# Side-chain substitutions in a minibinder against a Lokiarchaeota phosphoesterase

The binder covers a patch of β-strands and neighboring loops on a phosphoesterase from a Candidatus Lokiarchaeota archaeon. The surface is largely nonpolar, with several basic side chains. All structures here are models, so every effect on binding is a prediction and not a measurement.

Target sequence: MVTYGIISDTHTENLNKKEINAFLEEIENIFQDVDLIIHAGDIGSEKIIEKLKQIASVKQVAGECDKGENSNPFLFFSTKEFPNLIGIIHKLPEDLEKFCDERKLTGGILIYGHTHKPVIKGTRFNVLLLNPGSPTVPEAPDQIPGFDKPVARPSVMKLIIENEVLRTFIINLKYKM

Starting binder, 67 residues: MTLEEYAKELDEASEYGYVDVEAVLARWVAAHGKDETLEFLKRRIKESGGKFPDINLYNMLYFLEQQ

Here is the predicted structure of the unmutated complex.
């Protein structure tokens, strides 16, 4: 069993020290046993990446607001535990199915951010589409007709791979920003 | 509603991007009990062949097995 921690849109450039410390303390607790951390961009301070690297290896992309040594708009990789492609892109392209087809992502995972809204969606073209939301500047998920009105909550995500079965969960932070 | 009708409702809801599967699971279990719900989830997952459109069923099965 392996666990990947997924986080995006941390936007720490506007947080005070108390807020950053509370955020990092909770992330360390949630991600204490993860084998890899994925950051889908709009990071803020590179200090956040340094802190995440103290927990596990980090794969990251830049959002539109990020500057620094890694400005890649997207990243594709695989792991021993998940040999199909994992894509990371900050903002989804307009023609998502075409993008996924051209990148040969069928049977794979595409992780994104930008919207600050959590998403766990198996597309009909068999790509797992994941957005962890934002732990600091959350937006509510889209309302589903007939369901309760969703609430914006600070969130991250875990992806668990066990015996070739994937499970993925949004984890809401307890500390309100 | 039958579990088949609940599953159709879930399938339609999944197009919106994020479904609170713990809340959905609680509703299914309240209506049909844990054992019938568990048997249904295992059957639907086997029939689907493990593809990602069924990710919400995988997550529901996981939460149900933790109870």
């Amino acid at each position: 069993m392996v666990t990947y921690g997924i986080i995006s849109d941390t936007h720490t450039e506007n947080l005070n020290k108390k807020e950053i410390n509370a955020f990092l303390e909770e992330i360390e607790n949630i991600f204490q046993d993860v084998d890899l951390i994925i950051h889908a961009g709009d990071i803020g301070s590179e200090k956040i990446i340094e802190k995440l690297k103290q927990i596990a290896s980090v794969k990251q992309v830049a959002g539109e607001c990020d500057k620094g040594e890694n400005s890649n708009p997207f990243l594709f990789f695989s792991t021993k535990e998940f040999p199909n492609l994992i894509g990371i892109i900050h903002k989804l392209p307009e023609d998502l199915e075409k993008f996924c087809d051209e990148r040969k992502l069928t049977g794979g995972i595409l992780i994104y951010g930008h919207t600050h809204k959590p998403v766990i969606k198996g597309t009909r073209f068999n790509v797992l589409l994941l957005n962890p939301g934002s732990p600091t500047v959350p937006e509510a998920p889209d309302q589903i007709p007939g369901f309760d009105k969703p609430v914006a909550r600070p969130s991250v995500m875990k992806l668990i791979i066990e015996n070739e079965v994937l499970r993925t969960f949004i984890i809401n932070l307890k500390y309100k920003m | 509603m039958t579990l088949e009708e609940y599953a159709k409702e879930l399938d339609e809801a999944s197009e919106y991007g994020y479904v609170d599967v713990e809340a959905v699971l609680a509703r299914w279990v309240a209506a049909h009990g844990k054992d019938e719900t568990l048997e249904f989830l295992k059957r639907r997952i086997k029939e689907s062949g493990g593809k990602f459109p069924d990710i919400n069923l995988y997550n529901m099965l996981y939460f149900l097995e933790q109870q």

The binder's first helix lies against the target loop carrying Ile144, Pro145 and Phe147. Just beyond that helix, binder Gly17 forms a backbone hydrogen bond with target Ile120. A later binder loop reaches target Asn126, and the fourth helix crosses the strand bearing target Arg167 to Phe169. Each candidate is compared with its parent, the best design up to that point.

## Pro53→Glu

Pro53→Glu is predicted to boost binding. In this binder loop, proline only grazes target Gly122, Thr123, Arg124 and Asn126. Glutamate lies against Arg124 and forms a salt bridge with it. This charge pairing plausibly outweighs the loss of binder Glu15's salt bridge to target Lys121 and of binder Asn59's contact with target Phe169. The candidate becomes the parent.

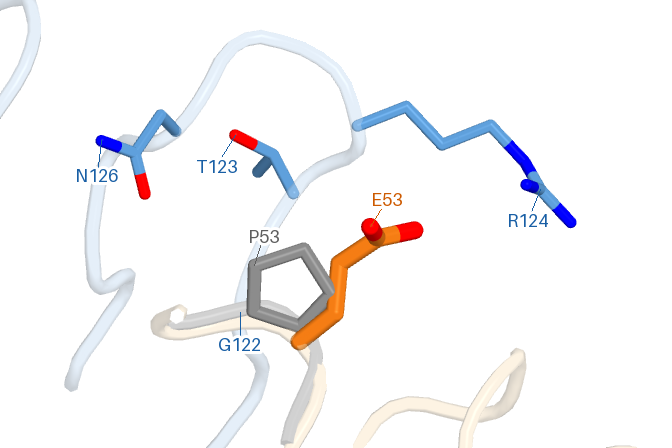
Pro53→Glu beside target Gly122, Thr123, Arg124 and Asn126, with the old side chain in gray, the new one in orange and target residues in blue. The close-ups each come from a single predicted structure, whose polar contacts are dashed; a bond that most other predictions lack is treated as absent in the text.

## Gly17→Met

Gly17→Met leaves computed binding essentially unchanged. Methionine preserves the loop's backbone hydrogen bond with target Ile120 and adds contact with target Val119 and Lys121, while binder Ser14 gains a backbone hydrogen bond to Lys121. The position evidently has room for a side chain, but the added contacts bring no net benefit, and the parent keeps glycine.

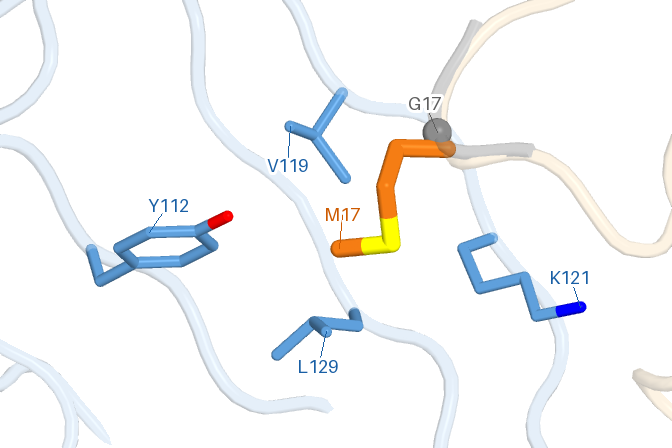
Gly17→Met with target Tyr112, Val119, Lys121 and Leu129.

## Phe52→Ala

With Phe52→Ala, predicted binding holds steady. The phenylalanine in this binder loop spans target Gly107, Gly108, Asn126, Val127, Leu128 and Leu166. Alanine reaches only Asn126, Val127 and Leu128, and makes a backbone hydrogen bond to Asn126. Binder Glu53 also loses its packing against target Arg124. The ring appears less important than its broad footprint implies, but the substitution is not carried forward.

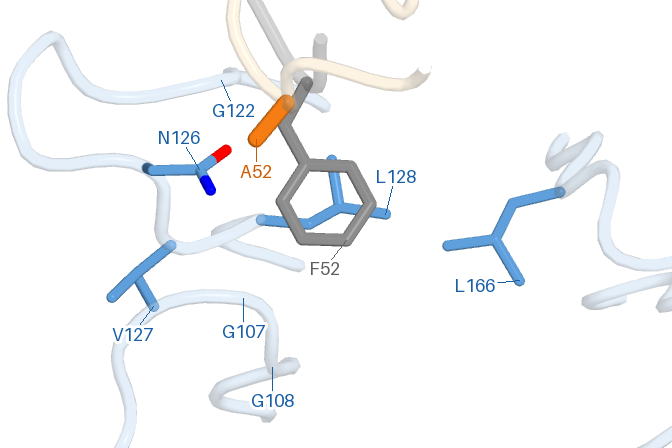
Phe52→Ala with target Gly107, Gly108, Gly122, Asn126, Val127, Leu128 and Leu166.

## Ala13→Ile

Ala13→Ile, in the first helix, is expected to hurt binding. Both side chains touch target Ile144 and Phe147, so the extra bulk finds no new partner. Binder Glu9 loses contact with Phe147, although binder Glu15 recovers its salt bridge to target Lys121. A β-branched residue, which branches right beside the backbone, is less suited to a helix than alanine and may disturb the fit against this loop. Alanine stays.

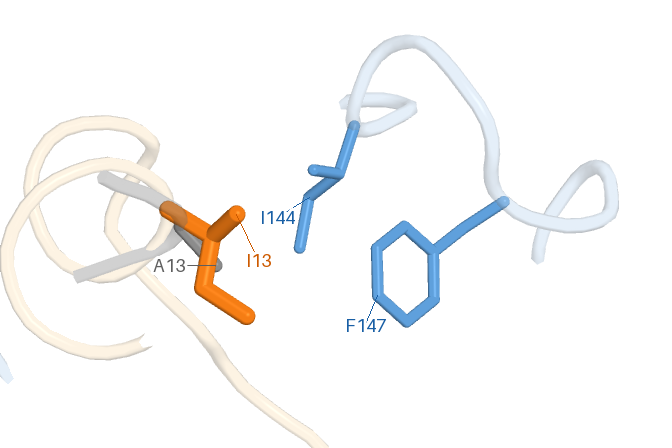
Ala13→Ile next to target Ile144 and Phe147.

## Glu15→Leu

Glu15→Leu has no appreciable effect on computed binding. Leucine, at the end of the first helix, retains the backbone hydrogen bond to target Lys121 but cannot form glutamate's salt bridge with target Arg124. That bridge seems dispensable, perhaps because binder Glu53 also pairs with Arg124. The parent is retained.

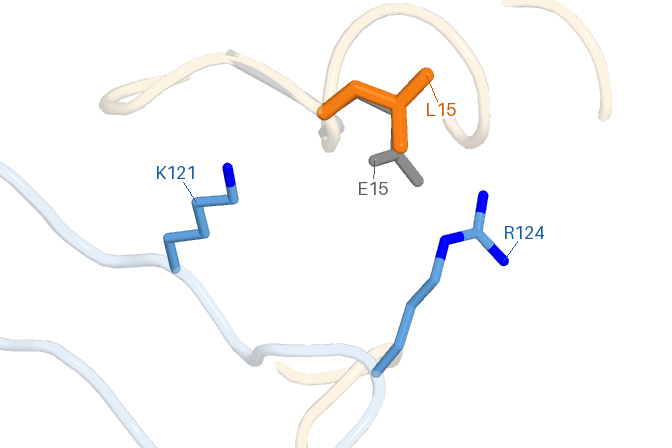
Glu15→Leu near target Lys121 and Arg124.

## Tyr16→Leu

Computed binding goes down sharply with Tyr16→Leu. The tyrosine, also in the first helix, rests against target Ile144 and Pro145, whereas leucine reaches only Ile144. Binder Glu9 and Ala13 both lose contact with target Phe147, and the return of the salt bridge from binder Glu15 to target Lys121 does not compensate. Aromatic rings stack well on proline, so tyrosine may hold the helix against this target loop. The candidate is set aside.

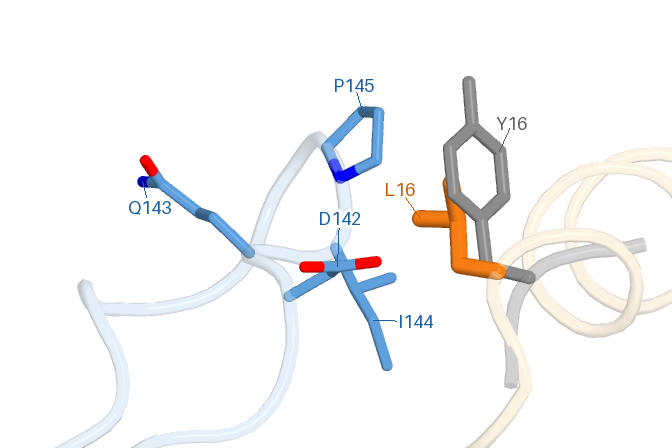
Tyr16→Leu beside target Asp142, Gln143, Ile144 and Pro145.

## Tyr16→Val

Tyr16→Val is predicted to diminish binding greatly. Valine keeps the contact with target Ile144 and loses Pro145, and neighboring binder Gly17 loses its backbone hydrogen bond with target Ile120. Both aliphatic replacements fall short of Pro145, which suggests that this position needs the reach or flat face of the ring as well as hydrophobicity. Tyrosine remains.

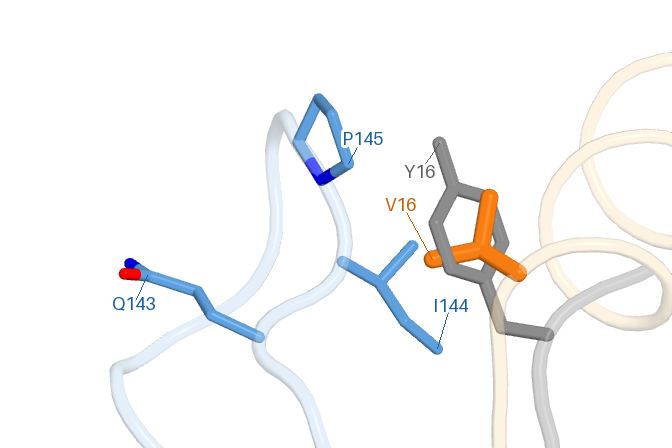
Tyr16→Val beside target Gln143, Ile144 and Pro145.

## Tyr62→Phe

Computed binding stays about level with Tyr62→Phe, in the fourth helix. Without the hydroxyl, the ring still lies against target Arg167 and Phe169 but no longer reaches Ile160. Binder Glu15 also loses its salt bridge to target Arg124. The hydroxyl appears to contribute little, and the parent is unchanged.

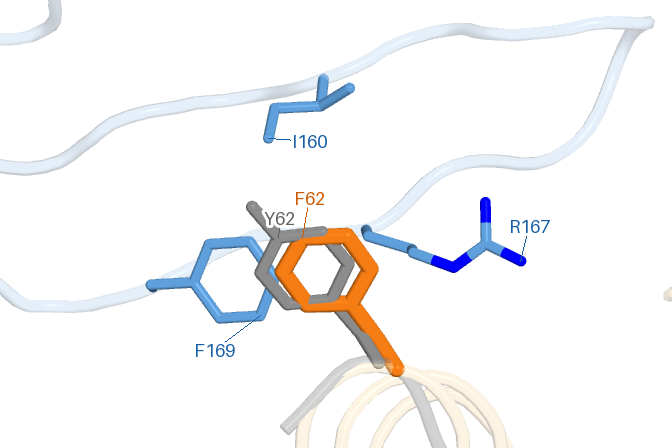
Tyr62→Phe with target Ile160, Arg167 and Phe169.

## Ala13→Val

Ala13→Val is expected to hurt binding substantially. Valine touches target Ile144 and Phe147, as alanine does. As with isoleucine, binder Glu9 loses target Phe147 while binder Glu15 regains target Lys121. β-branching is a plausible shared cause, though the contacts do not explain why the smaller valine fares worse. The substitution is dropped.

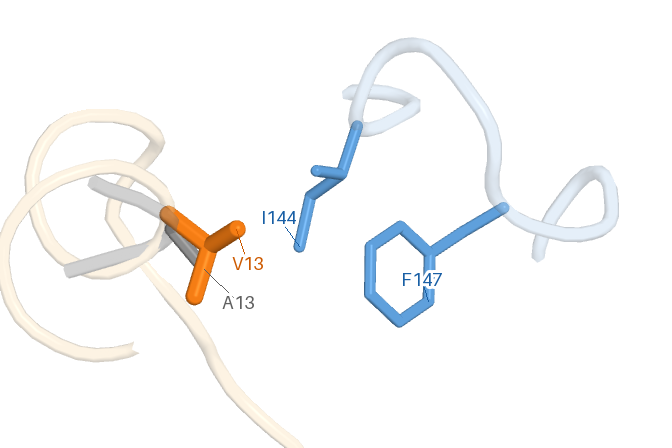
Ala13→Val next to target Ile144 and Phe147.

## Phe52→Ile

With Phe52→Ile, computed binding goes down by a wide margin. Isoleucine keeps target Gly107, Asn126 and Leu128 and adds Gly122, but gives up Gly108, Val127 and Leu166. Elsewhere, binder Ile55 picks up Leu166, and binder Glu15 pairs with target Lys121. Because alanine is tolerated, losing the ring is an unlikely explanation. Isoleucine may instead seat the loop differently, as it lacks the Val127 contact that phenylalanine and alanine share. The parent stands.

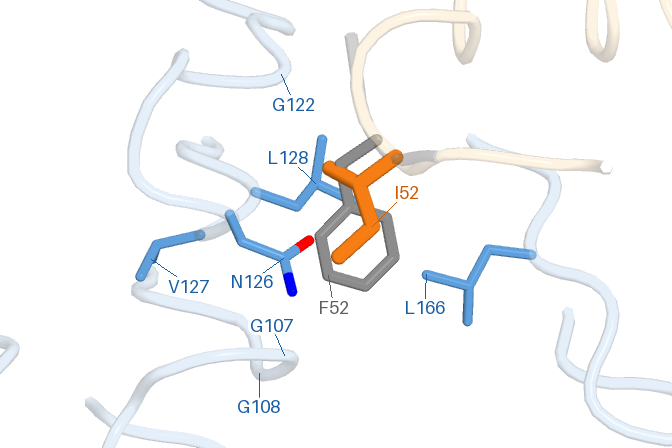
Phe52→Ile with target Gly107, Gly108, Gly122, Asn126, Val127, Leu128 and Leu166.

## Asn56→Arg

Asn56→Arg is predicted to diminish binding severely. The asparagine, in the fourth helix, makes only marginal contact with target Ile120. With arginine, the binder cannot be placed reliably on the target, so there are no trustworthy contacts to explain the result. A long, charged side chain may be hard to accommodate beside this nonpolar strand residue. The candidate is not kept.

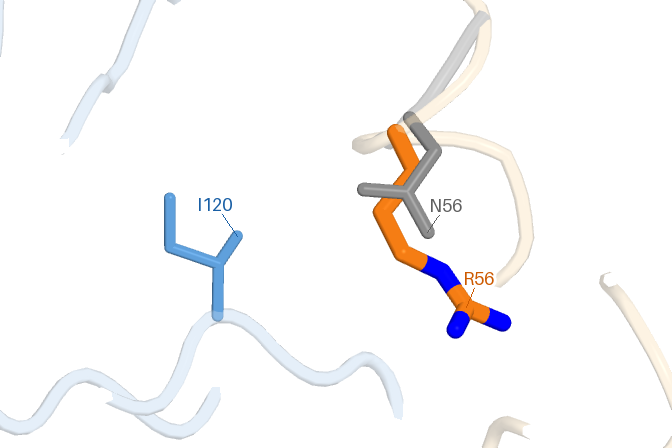
Asn56→Arg near target Ile120.

## Phe63→Leu

Computed binding goes up with Phe63→Leu. Both side chains meet target Phe169 from the fourth helix, and with leucine present, binder Asn59 regains its contact with that ring. The smaller, helix-friendly leucine may let the helix settle more closely around Phe169. This candidate, carrying Glu53 and Leu63, becomes the parent.

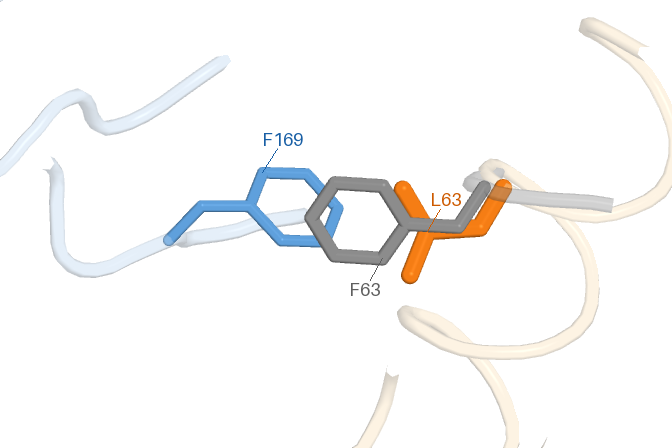
Phe63→Leu against target Phe169.

## Lys51→Arg

Lys51→Arg is neutral for predicted binding. Either side chain merely brushes target Asn126 from the binder loop. Exchanging one positive residue for another at the margin of the interface creates no new interaction, and lysine is retained.

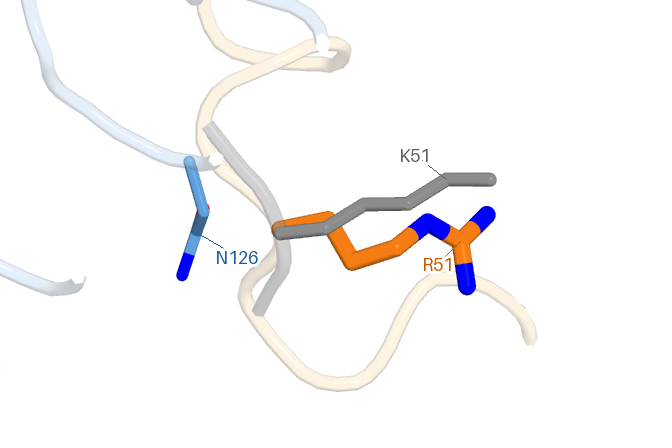
Lys51→Arg near target Asn126.

## Phe52→Thr

Phe52→Thr makes little difference to computed binding. Threonine gives up target Gly107, Gly108 and Leu166 but keeps Asn126, Val127 and Leu128, along with the backbone hydrogen bond to Asn126 seen in this parent. It adds hydrogen bonds to Asn126 and to the backbone of target Thr123, while binder Glu15 loses its salt bridge to target Arg124.

The polar contacts may offset the lost packing. Threonine is β-branched too, so branching alone cannot account for the isoleucine result, and staying against Val127 fits the pattern better. The parent keeps phenylalanine.

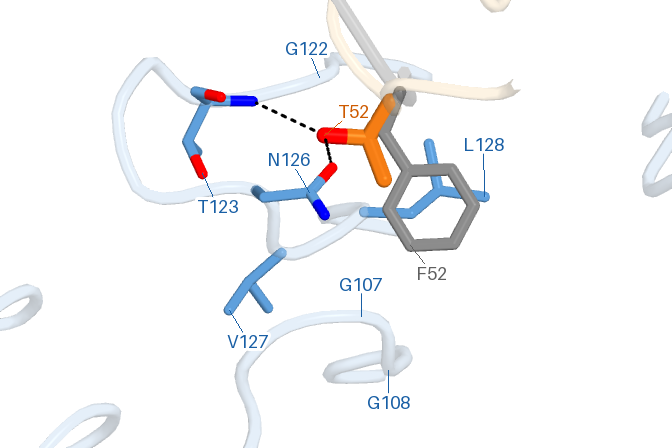
Phe52→Thr with target Gly107, Gly108, Gly122, Thr123, Asn126, Val127 and Leu128.

## Val19→Leu

Val19→Leu is expected to hurt binding. From the loop after the first helix, valine only skims target Ile144 and Phe147, while leucine makes fuller contact with both. Across the interface, however, binder Tyr58 loses target Val165. The longer side chain may tilt the binder, trading one contact region against another. Valine stays.

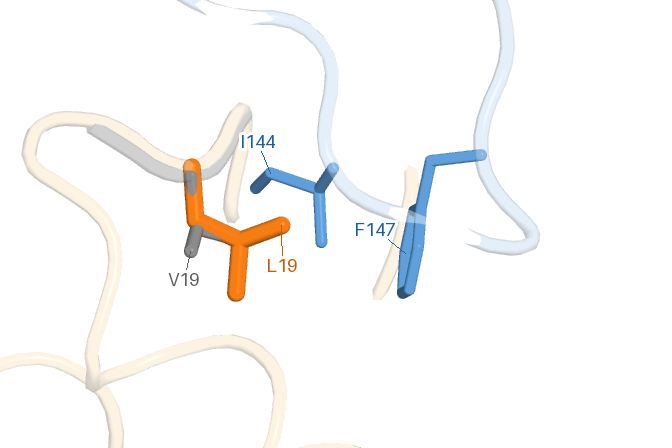
Val19→Leu next to target Ile144 and Phe147.

## The resulting design

The best design combines Pro53→Glu and Phe63→Leu. Its computed binding is far better than that of the starting binder, and its interface is modeled with confidence.

Final binder: MTLEEYAKELDEASEYGYVDVEAVLARWVAAHGKDETLEFLKRRIKESGGKFEDINLYNMLYLLEQQ

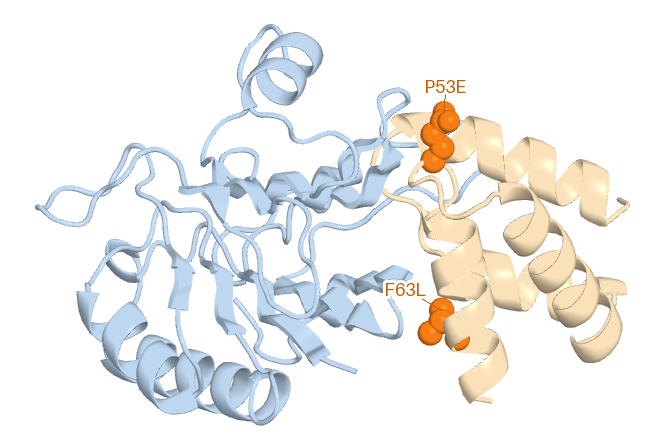
The whole final complex, with the target in pale blue, the binder in pale orange and the side chains that differ from the start as orange spheres.

## What the predictions favor on this target

At the target loop bearing Ile144, Pro145 and Phe147, the predictions favor a small alanine at binder position 13, a tyrosine at 16 that reaches Pro145, and valine over leucine at 19. Binder Gly17 pairs with the backbone of target Ile120, and binder Tyr18 and Ile55 cover the nonpolar surface around that residue, although neither of those two is varied here.

Near target Arg124, glutamate at binder position 53 is favored over proline. Its salt bridge is absent from the final model, where it still lies against the arginine, so the benefit may not rest on that bridge alone. Binder position 52 accepts phenylalanine, alanine or threonine, all of which stay against target Asn126, Val127 and Leu128. Around target Phe169, position 62 takes tyrosine or phenylalanine and position 63 prefers leucine, while binder Asn59 hydrogen-bonds to the backbone of target Thr168.

The predictions argue against β-branched nonpolar residues at binder position 13, leucine or valine at 16, isoleucine at 52 and arginine at 56. Added contact alone is a poor guide on this surface, where the favored side chains appear to be those that fit locally and leave the rest of the binder well seated.